Minibinder variants against a YdhG-like domain-containing protein

The target is a YdhG-like domain-containing protein from Bacillota, with the sequence: METLEDFLTKIDDPQNRMRTEEIFAWVMKEFPTLEPKIAWNQPMFSDHGTYIIGFSVSKKHLAVSPEGAGITHFTDAIAEAGYDHTKLLVRIPWNGPVDFELLRKMIAFNISDKANCETFWRK

The starting minibinder is: GPSPFALYFKYREPLKKILKPIFKEIARKGKYRGKSEQEIDDIVDEIVEDLIERLFEVIDDLLN

Predicted complex (target, then binder):
């Protein structure tokens, strides 16, 4: 698996595929400096060689990973959006709306907080 | 220590391949006896995905 397009073709449900494609297009439009990549067959966006945000597809939700600091910083906003989360993942249900303002805040936070980060993952 | 996000992304799919057949057999012999293979696959897929997402919280606690 080499591209975001390759990943999208693996999503069986057409509605879920379309929503995921819309989210990826939105990320690239709003944050044109982010570089898309595939690692372990999962889509990720990086900035200056550091991980910013990644995605995985589950049956009931799109899982979004902003690293632990991103989840901790936005715990109240995640709850306000009506999303469940783990310490690692925010769960965006397929049958509900996407909170793009939350996504924007998480991405912008990670870009800023990791501006001087020299490793792919936070330490 | 290694990032729990790296471990989650690296092992998510291999773990599904191991766990799904085991959970489908249990489901087929138990509560979901008589359901179609597609119904069993859908239910088990959801259960296994949720389990894996929670598992890496525990792994993070062990690493950090």
């Amino acid at each position: 698996m080499e591209t975001l397009e390759d990943f999208l073709t693996k999503i069986d449900d057409p509605q879920n595929r379309m929503r995921t494609e819309e989210i990826f297009a939105w990320v690239m439009k709003e944050f044109p400096t982010l570089e898309p990549k595939i690692a372990w067959n999962q889509p990720m966006f990086s900035d200056h060689g550091t991980y910013i945000i990644g995605f995985s597809v589950s049956k009931k939700h799109l899982a979004v990973s902003p690293e632990g600091a991103g989840i901790t910083h936005f715990t109240d906003a995640i709850a306000e959006a009506g999303y469940d989360h783990t310490k690692l993942l925010v769960r965006i249900p397929w049958n509900g709306p996407v909170d793009f303002e939350l996504l924007r805040k998480m991405i912008a936070f990670n870009i800023s907080d990791k501006a001087n980060c020299e490793t792919f993952w936070r330490k | 220590g290694p990032s729990p996000f790296a471990l989650y992304f690296k092992y998510r799919e291999p773990l599904k391949k191991i766990l799904k057949p085991i959970f489908k057999e249990i489901a087929r012999k138990g509560k979901y006896r008589g359901k179609s293979e597609q119904e069993i696959d859908d239910i088990v897929d959801e259960i296994v995905e949720d389990l894996i997402e929670r598992l890496f919280e525990v792994i993070d606690d062990l690493l950090n």

All structures and binding outcomes here come from computed predictions of the interface, and none is measured.

The first mutant, p.Glu53Ser, is expected to be a weaker binder than the starting design, which is the initial baseline. From the binder's second helix, Glu53 hydrogen-bonds to target Ser58 and His61, rests against Leu89 and forms a salt bridge with Arg91. Serine trades all of this for a hydrogen bond to target Thr86, and binder Tyr8 also loses its hydrogen bond to target Ser56. A short, neutral side chain probably cannot span this polar cluster, and Glu53 stays.

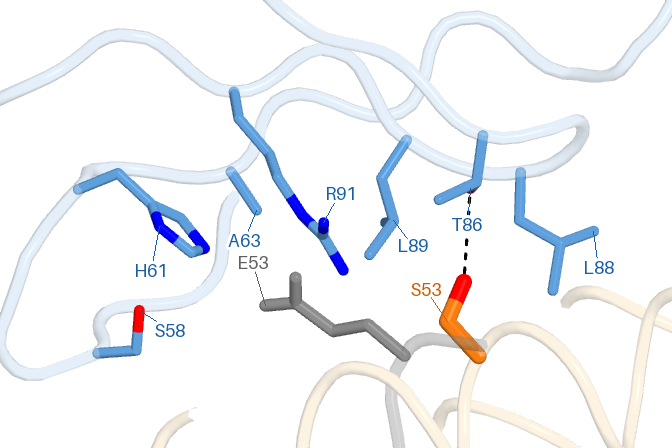
The p.Glu53Ser site, with the old side chain in gray, the new one in orange, and target residues including Ser58, His61, Thr86 and Arg91 in blue. In every panel, a dashed line is a polar contact in that particular model; the text counts only contacts that most of the models share.

With p.Glu49Asp, computed binding goes up. Both side chains at this second-helix position lie against target Ser58 and hydrogen-bond to the backbone of Lys59, but aspartate gives up the hydrogen bond to Ser58. The contacts do not explain the gain, though a shorter side chain may cost less to hold in place. Asp49 joins the baseline.

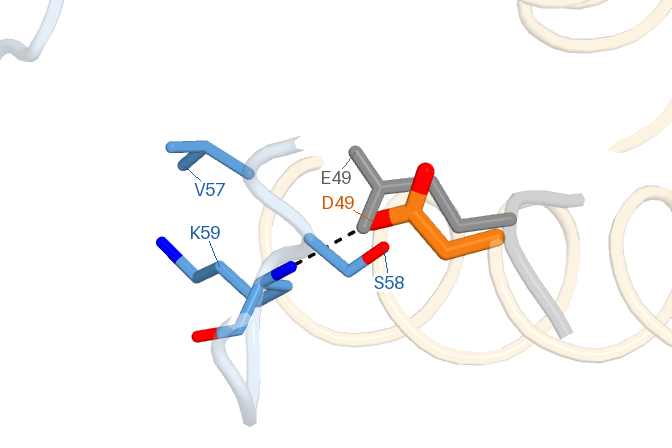
The p.Glu49Asp mutation beside target Val57, Ser58 and Lys59.

Computed binding goes down with p.Asp42Glu. Earlier in the same helix, Asp42 lies against target Lys59 and forms a salt bridge with it, whereas glutamate finds no lasting partner. Binder Arg54 and Glu57 also lose touch with target Thr86. Since the charge is unchanged, the extra length is the likely problem, and the baseline keeps Asp42.

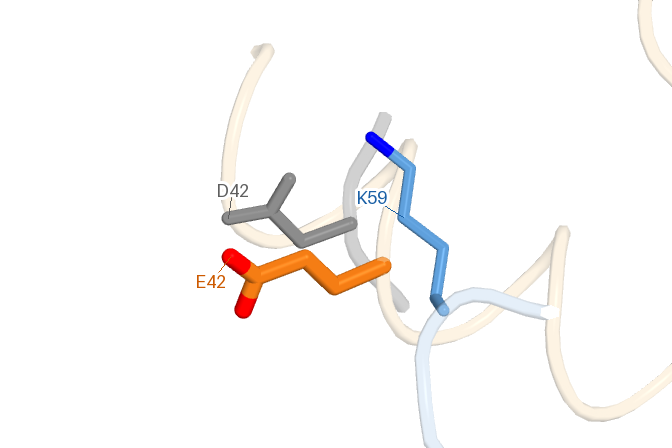
The p.Asp42Glu mutation with target Lys59.

The p.Glu57Asp mutant is expected to be a much stronger binder. Late in the second helix, aspartate does what glutamate does, touching target Thr86 and Lys87 and hydrogen-bonding to the Lys87 backbone. Nearby, binder Asp60 gains contact with target Leu88, while binder Arg54 leaves target Thr86. The shorter side chain may seat the helix better against this loop, although such modest changes hardly account for the size of the gain. Asp57 is carried forward.

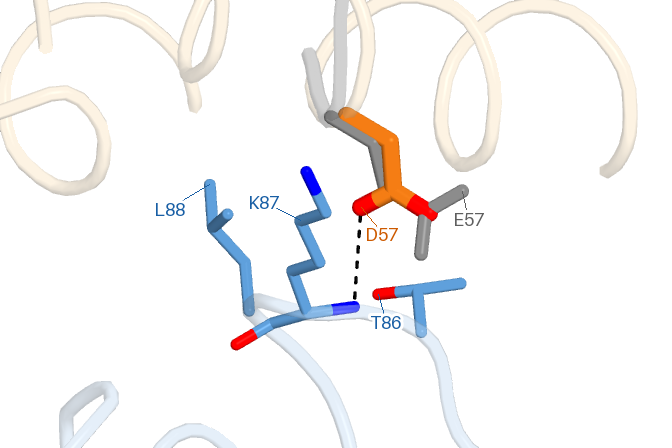
The p.Glu57Asp mutation against target Thr86, Lys87 and Leu88.

For p.Phe9Asp, computed binding goes down sharply. Phe9, on the binder's first helix, nestles among target Trp40, Gln42, Met44, Tyr51, Gly54, Ser65 and Trp121. Aspartate reaches only target Trp40 and Asn41, hydrogen-bonding to the latter. The binder also shifts, moving its Phe5 from target Glu67, Gly68 and Leu88 toward Gln42, Gly54 and Phe55. A small carboxylate presumably cannot fill this aromatic-lined site and is costly to remove from water. Phe9 is retained.

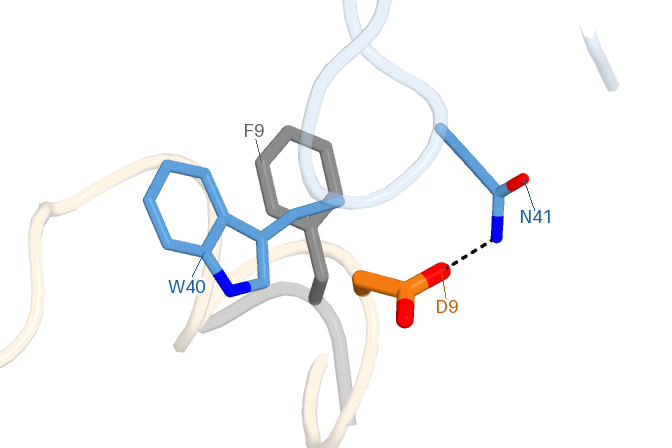
The p.Phe9Asp mutation near target Trp40 and Asn41, with the old binder laid onto the new pose.

The p.Ala6Tyr mutation leaves computed binding about the same. Ala6 in the first helix touches target Trp121, and tyrosine extends to Trp40 as well. The added aromatic contact brings no clear benefit, so the baseline is unchanged.

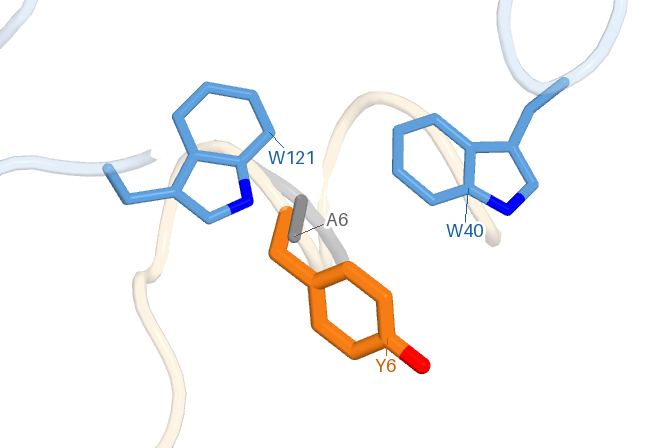
The p.Ala6Tyr mutation with target Trp40 and Trp121.

With p.Asp57Thr, the design is expected to be a much weaker binder. Threonine still touches target Lys87, but loses the hydrogen bond to its backbone and the contact with Thr86. Binder Asp60 also parts from target Leu88. Both acidic residues tried at position 57 make that hydrogen bond, which suggests that a carboxylate anchors this loop in a way the branched threonine cannot. Asp57 stays.

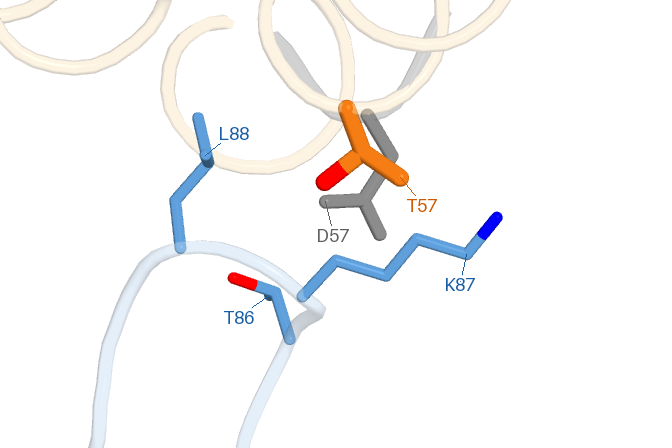
The p.Asp57Thr mutation beside target Thr86, Lys87 and Leu88.

Computed binding goes up with p.Phe5Thr. Near the start of the first helix, Phe5 contacts target Glu67, Gly68, Leu88 and Trp121. Threonine keeps Glu67 and Trp121, drops the others and picks up Tyr51. Binder Phe9 meanwhile exchanges target Trp121 for Phe55, binder Glu53 settles against target Arg91, and binder Asp60 leaves target Leu88. The smaller residue may let its neighbors fit better, and the Asp60 contact appears dispensable. Thr5 enters the baseline.

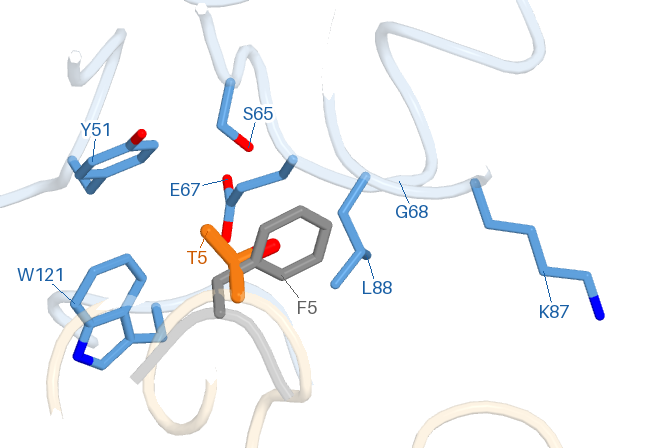
The p.Phe5Thr mutation among target residues including Tyr51, Glu67, Gly68, Leu88 and Trp121.

The p.Glu46Asp mutant is expected to bind about as well as the baseline. Either second-helix residue lies against target Lys59 and Lys60, and aspartate adds a salt bridge to Lys60. Pairing with a flexible loop lysine may be worth little in competition with water. Glu46 is kept.

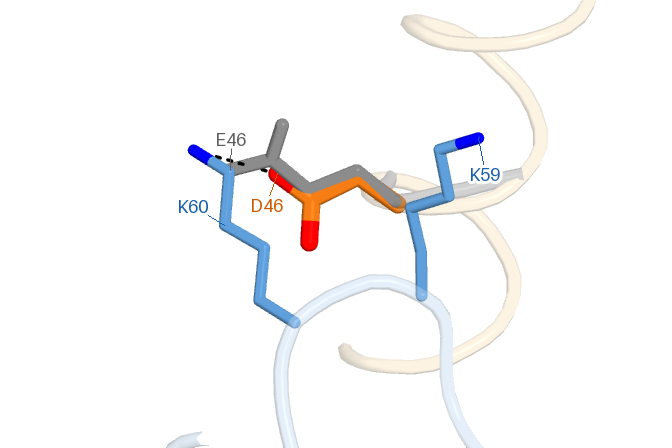
The p.Glu46Asp mutation with target Lys59 and Lys60.

For p.Asp45Glu, computed binding is essentially unchanged. This second-helix position touches target Lys59 with either side chain, and elsewhere binder Arg12 gains a hydrogen bond to target Ser58. Position 45 seems more tolerant of added length than position 42. The mutation is not carried forward.

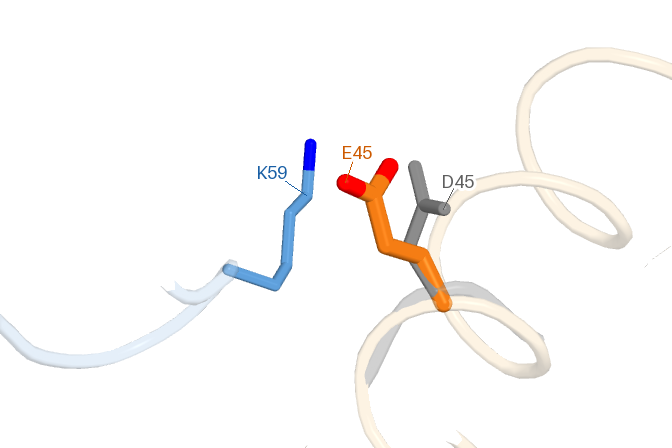
The p.Asp45Glu mutation next to target Lys59.

Computed binding holds roughly steady with p.Asp42Asn. Asparagine remains against target Lys59 and replaces the salt bridge with a hydrogen bond. Together with the glutamate mutant, this suggests that reach matters more than charge at position 42. The baseline retains aspartate.

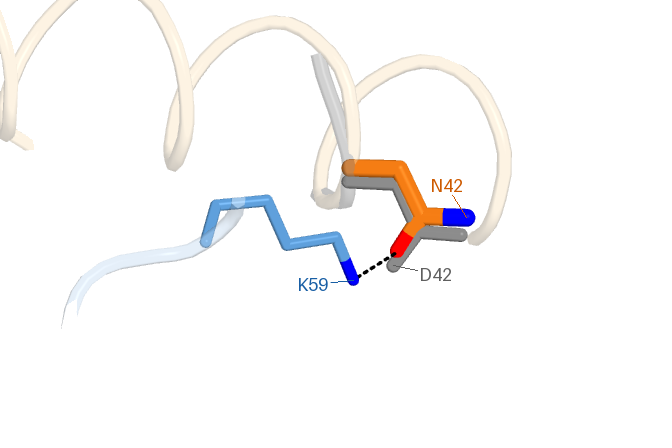
The p.Asp42Asn mutation beside target Lys59.

The p.Glu13Gln mutation makes little difference to computed binding. In the baseline, Glu13 on the first helix hydrogen-bonds to target Asn41 and Gln42, and glutamine keeps only the bond to Gln42. Neither the charge nor the Asn41 bond appears essential. Glu13 remains.

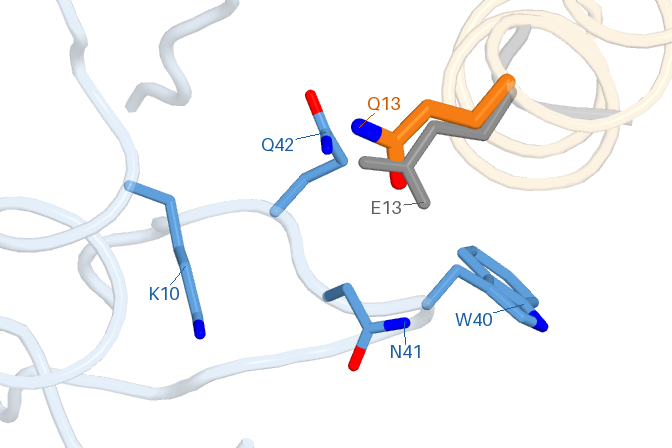
The p.Glu13Gln mutation near target residues including Trp40, Asn41 and Gln42.

With p.Arg12Lys, the design is expected to be a comparable binder. Arg12 on the first helix leans on target Ser56 and hydrogen-bonds to the backbone of Val57. Lysine preserves the backbone bond and swaps the Ser56 contact for a hydrogen bond to target Ser58, while binder Glu53 sits less snugly against target Arg91. Either long, basic side chain seems able to serve as the donor, and Arg12 is kept.

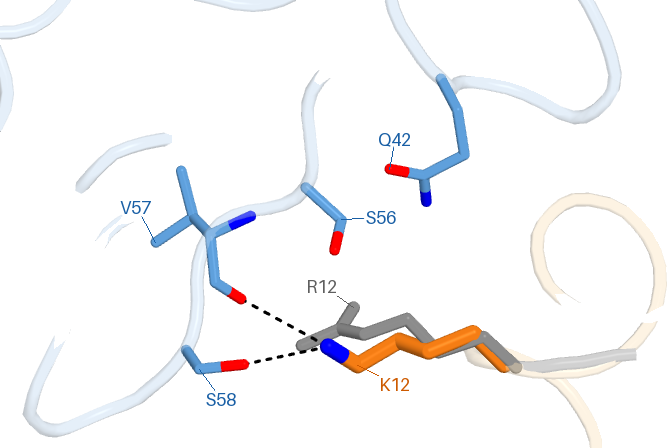
The p.Arg12Lys mutation with target Gln42, Ser56, Val57 and Ser58.

Computed binding stays about level for p.Ala6Lys. Like tyrosine, lysine adds target Trp40 to the Trp121 contact that alanine already makes. That such different side chains behave alike suggests a permissive position. The baseline keeps Ala6.

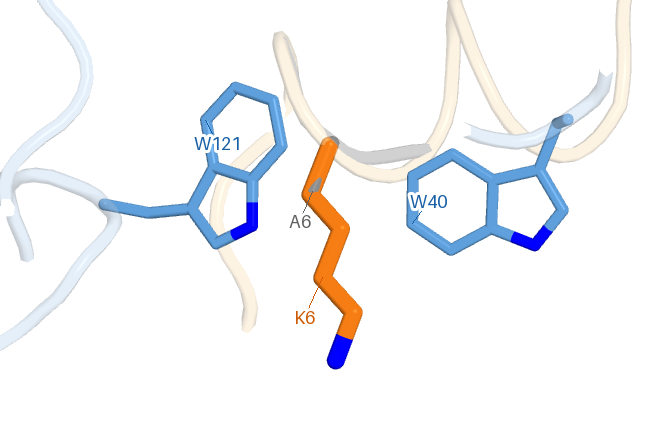
The p.Ala6Lys mutation beside target Trp40 and Trp121.

The p.Asp49Leu mutant is expected to be a weaker binder. Leucine still rests on target Ser58, but its hydrocarbon side chain cannot hydrogen-bond to the Lys59 backbone. Binder Asp45 also loses contact with target Lys59, and binder Glu13 loses its hydrogen bond to target Gln42. The missing backbone bond, which both aspartate and glutamate supply, is a plausible cause. Asp49 stays.

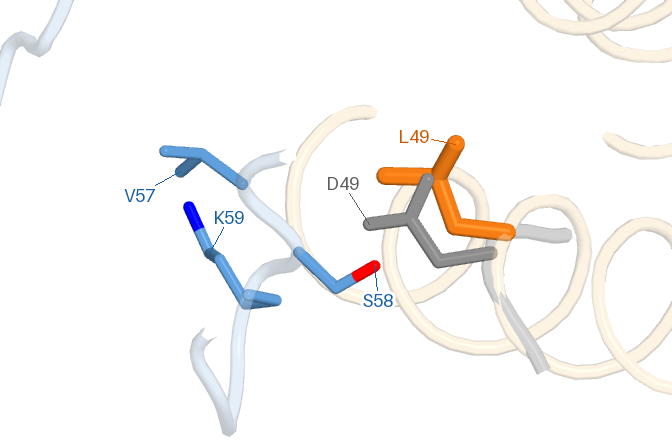
The p.Asp49Leu mutation against target Val57, Ser58 and Lys59.

With p.Asp60Tyr, computed binding is about the same. Near the end of the second helix, Asp60 only grazes target Lys87, while tyrosine lies against both Lys87 and Leu88. Covering more of this loop brings no evident advantage, and Asp60 is retained.

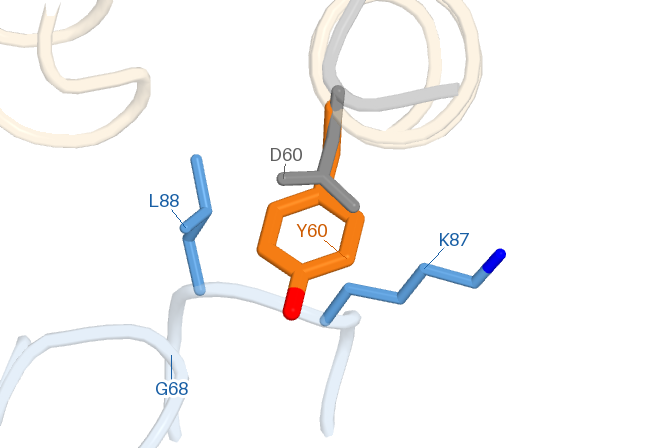
The p.Asp60Tyr mutation with target Gly68, Lys87 and Leu88.

The best-ranked design in the series is p.Phe5Thr/p.Glu49Asp/p.Glu57Asp. Its interface is predicted with confidence, and it is expected to be a much stronger binder than the starting design. Its sequence is: GPSPTALYFKYREPLKKILKPIFKEIARKGKYRGKSEQEIDDIVDEIVDDLIERLFDVIDDLLN

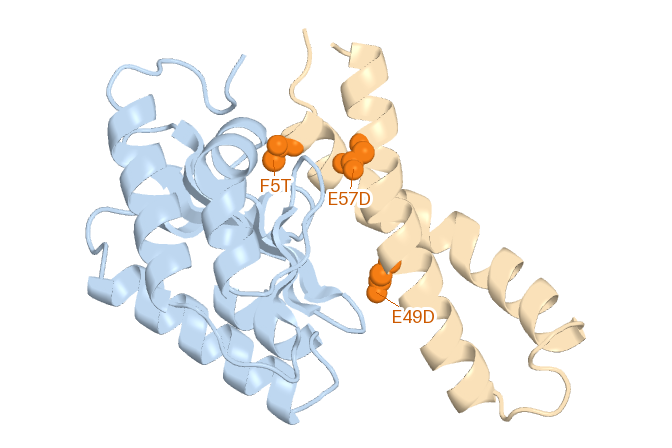
The whole final complex, with the target in pale blue, the binder in pale orange and the side chains of p.Phe5Thr/p.Glu49Asp/p.Glu57Asp as orange spheres.

Against this target, the predictions favor an aromatic anchor on the binder's first helix and well-placed hydrogen-bond acceptors along its second. On the first helix, Phe9 fills the site around target Trp40, Met44 and Tyr51, and threonine is preferred to phenylalanine at position 5. On the second, the long Glu53 links target Ser58, His61 and Arg91. Binder positions 49 and 57 bond to the backbone of target Lys59 and Lys87 respectively, and both favor aspartate over glutamate. Position 42 suits a short polar residue, either aspartate or asparagine.

The predictions most strongly disfavor aspartate at binder position 9 and threonine at 57, followed by serine at 53, leucine at 49 and glutamate at 42. Positions 6, 12, 13, 45, 46 and 60 tolerate the substitutions tried, but extra bulk at 6 or 60 and an added salt bridge at 46 leave computed binding about where it is.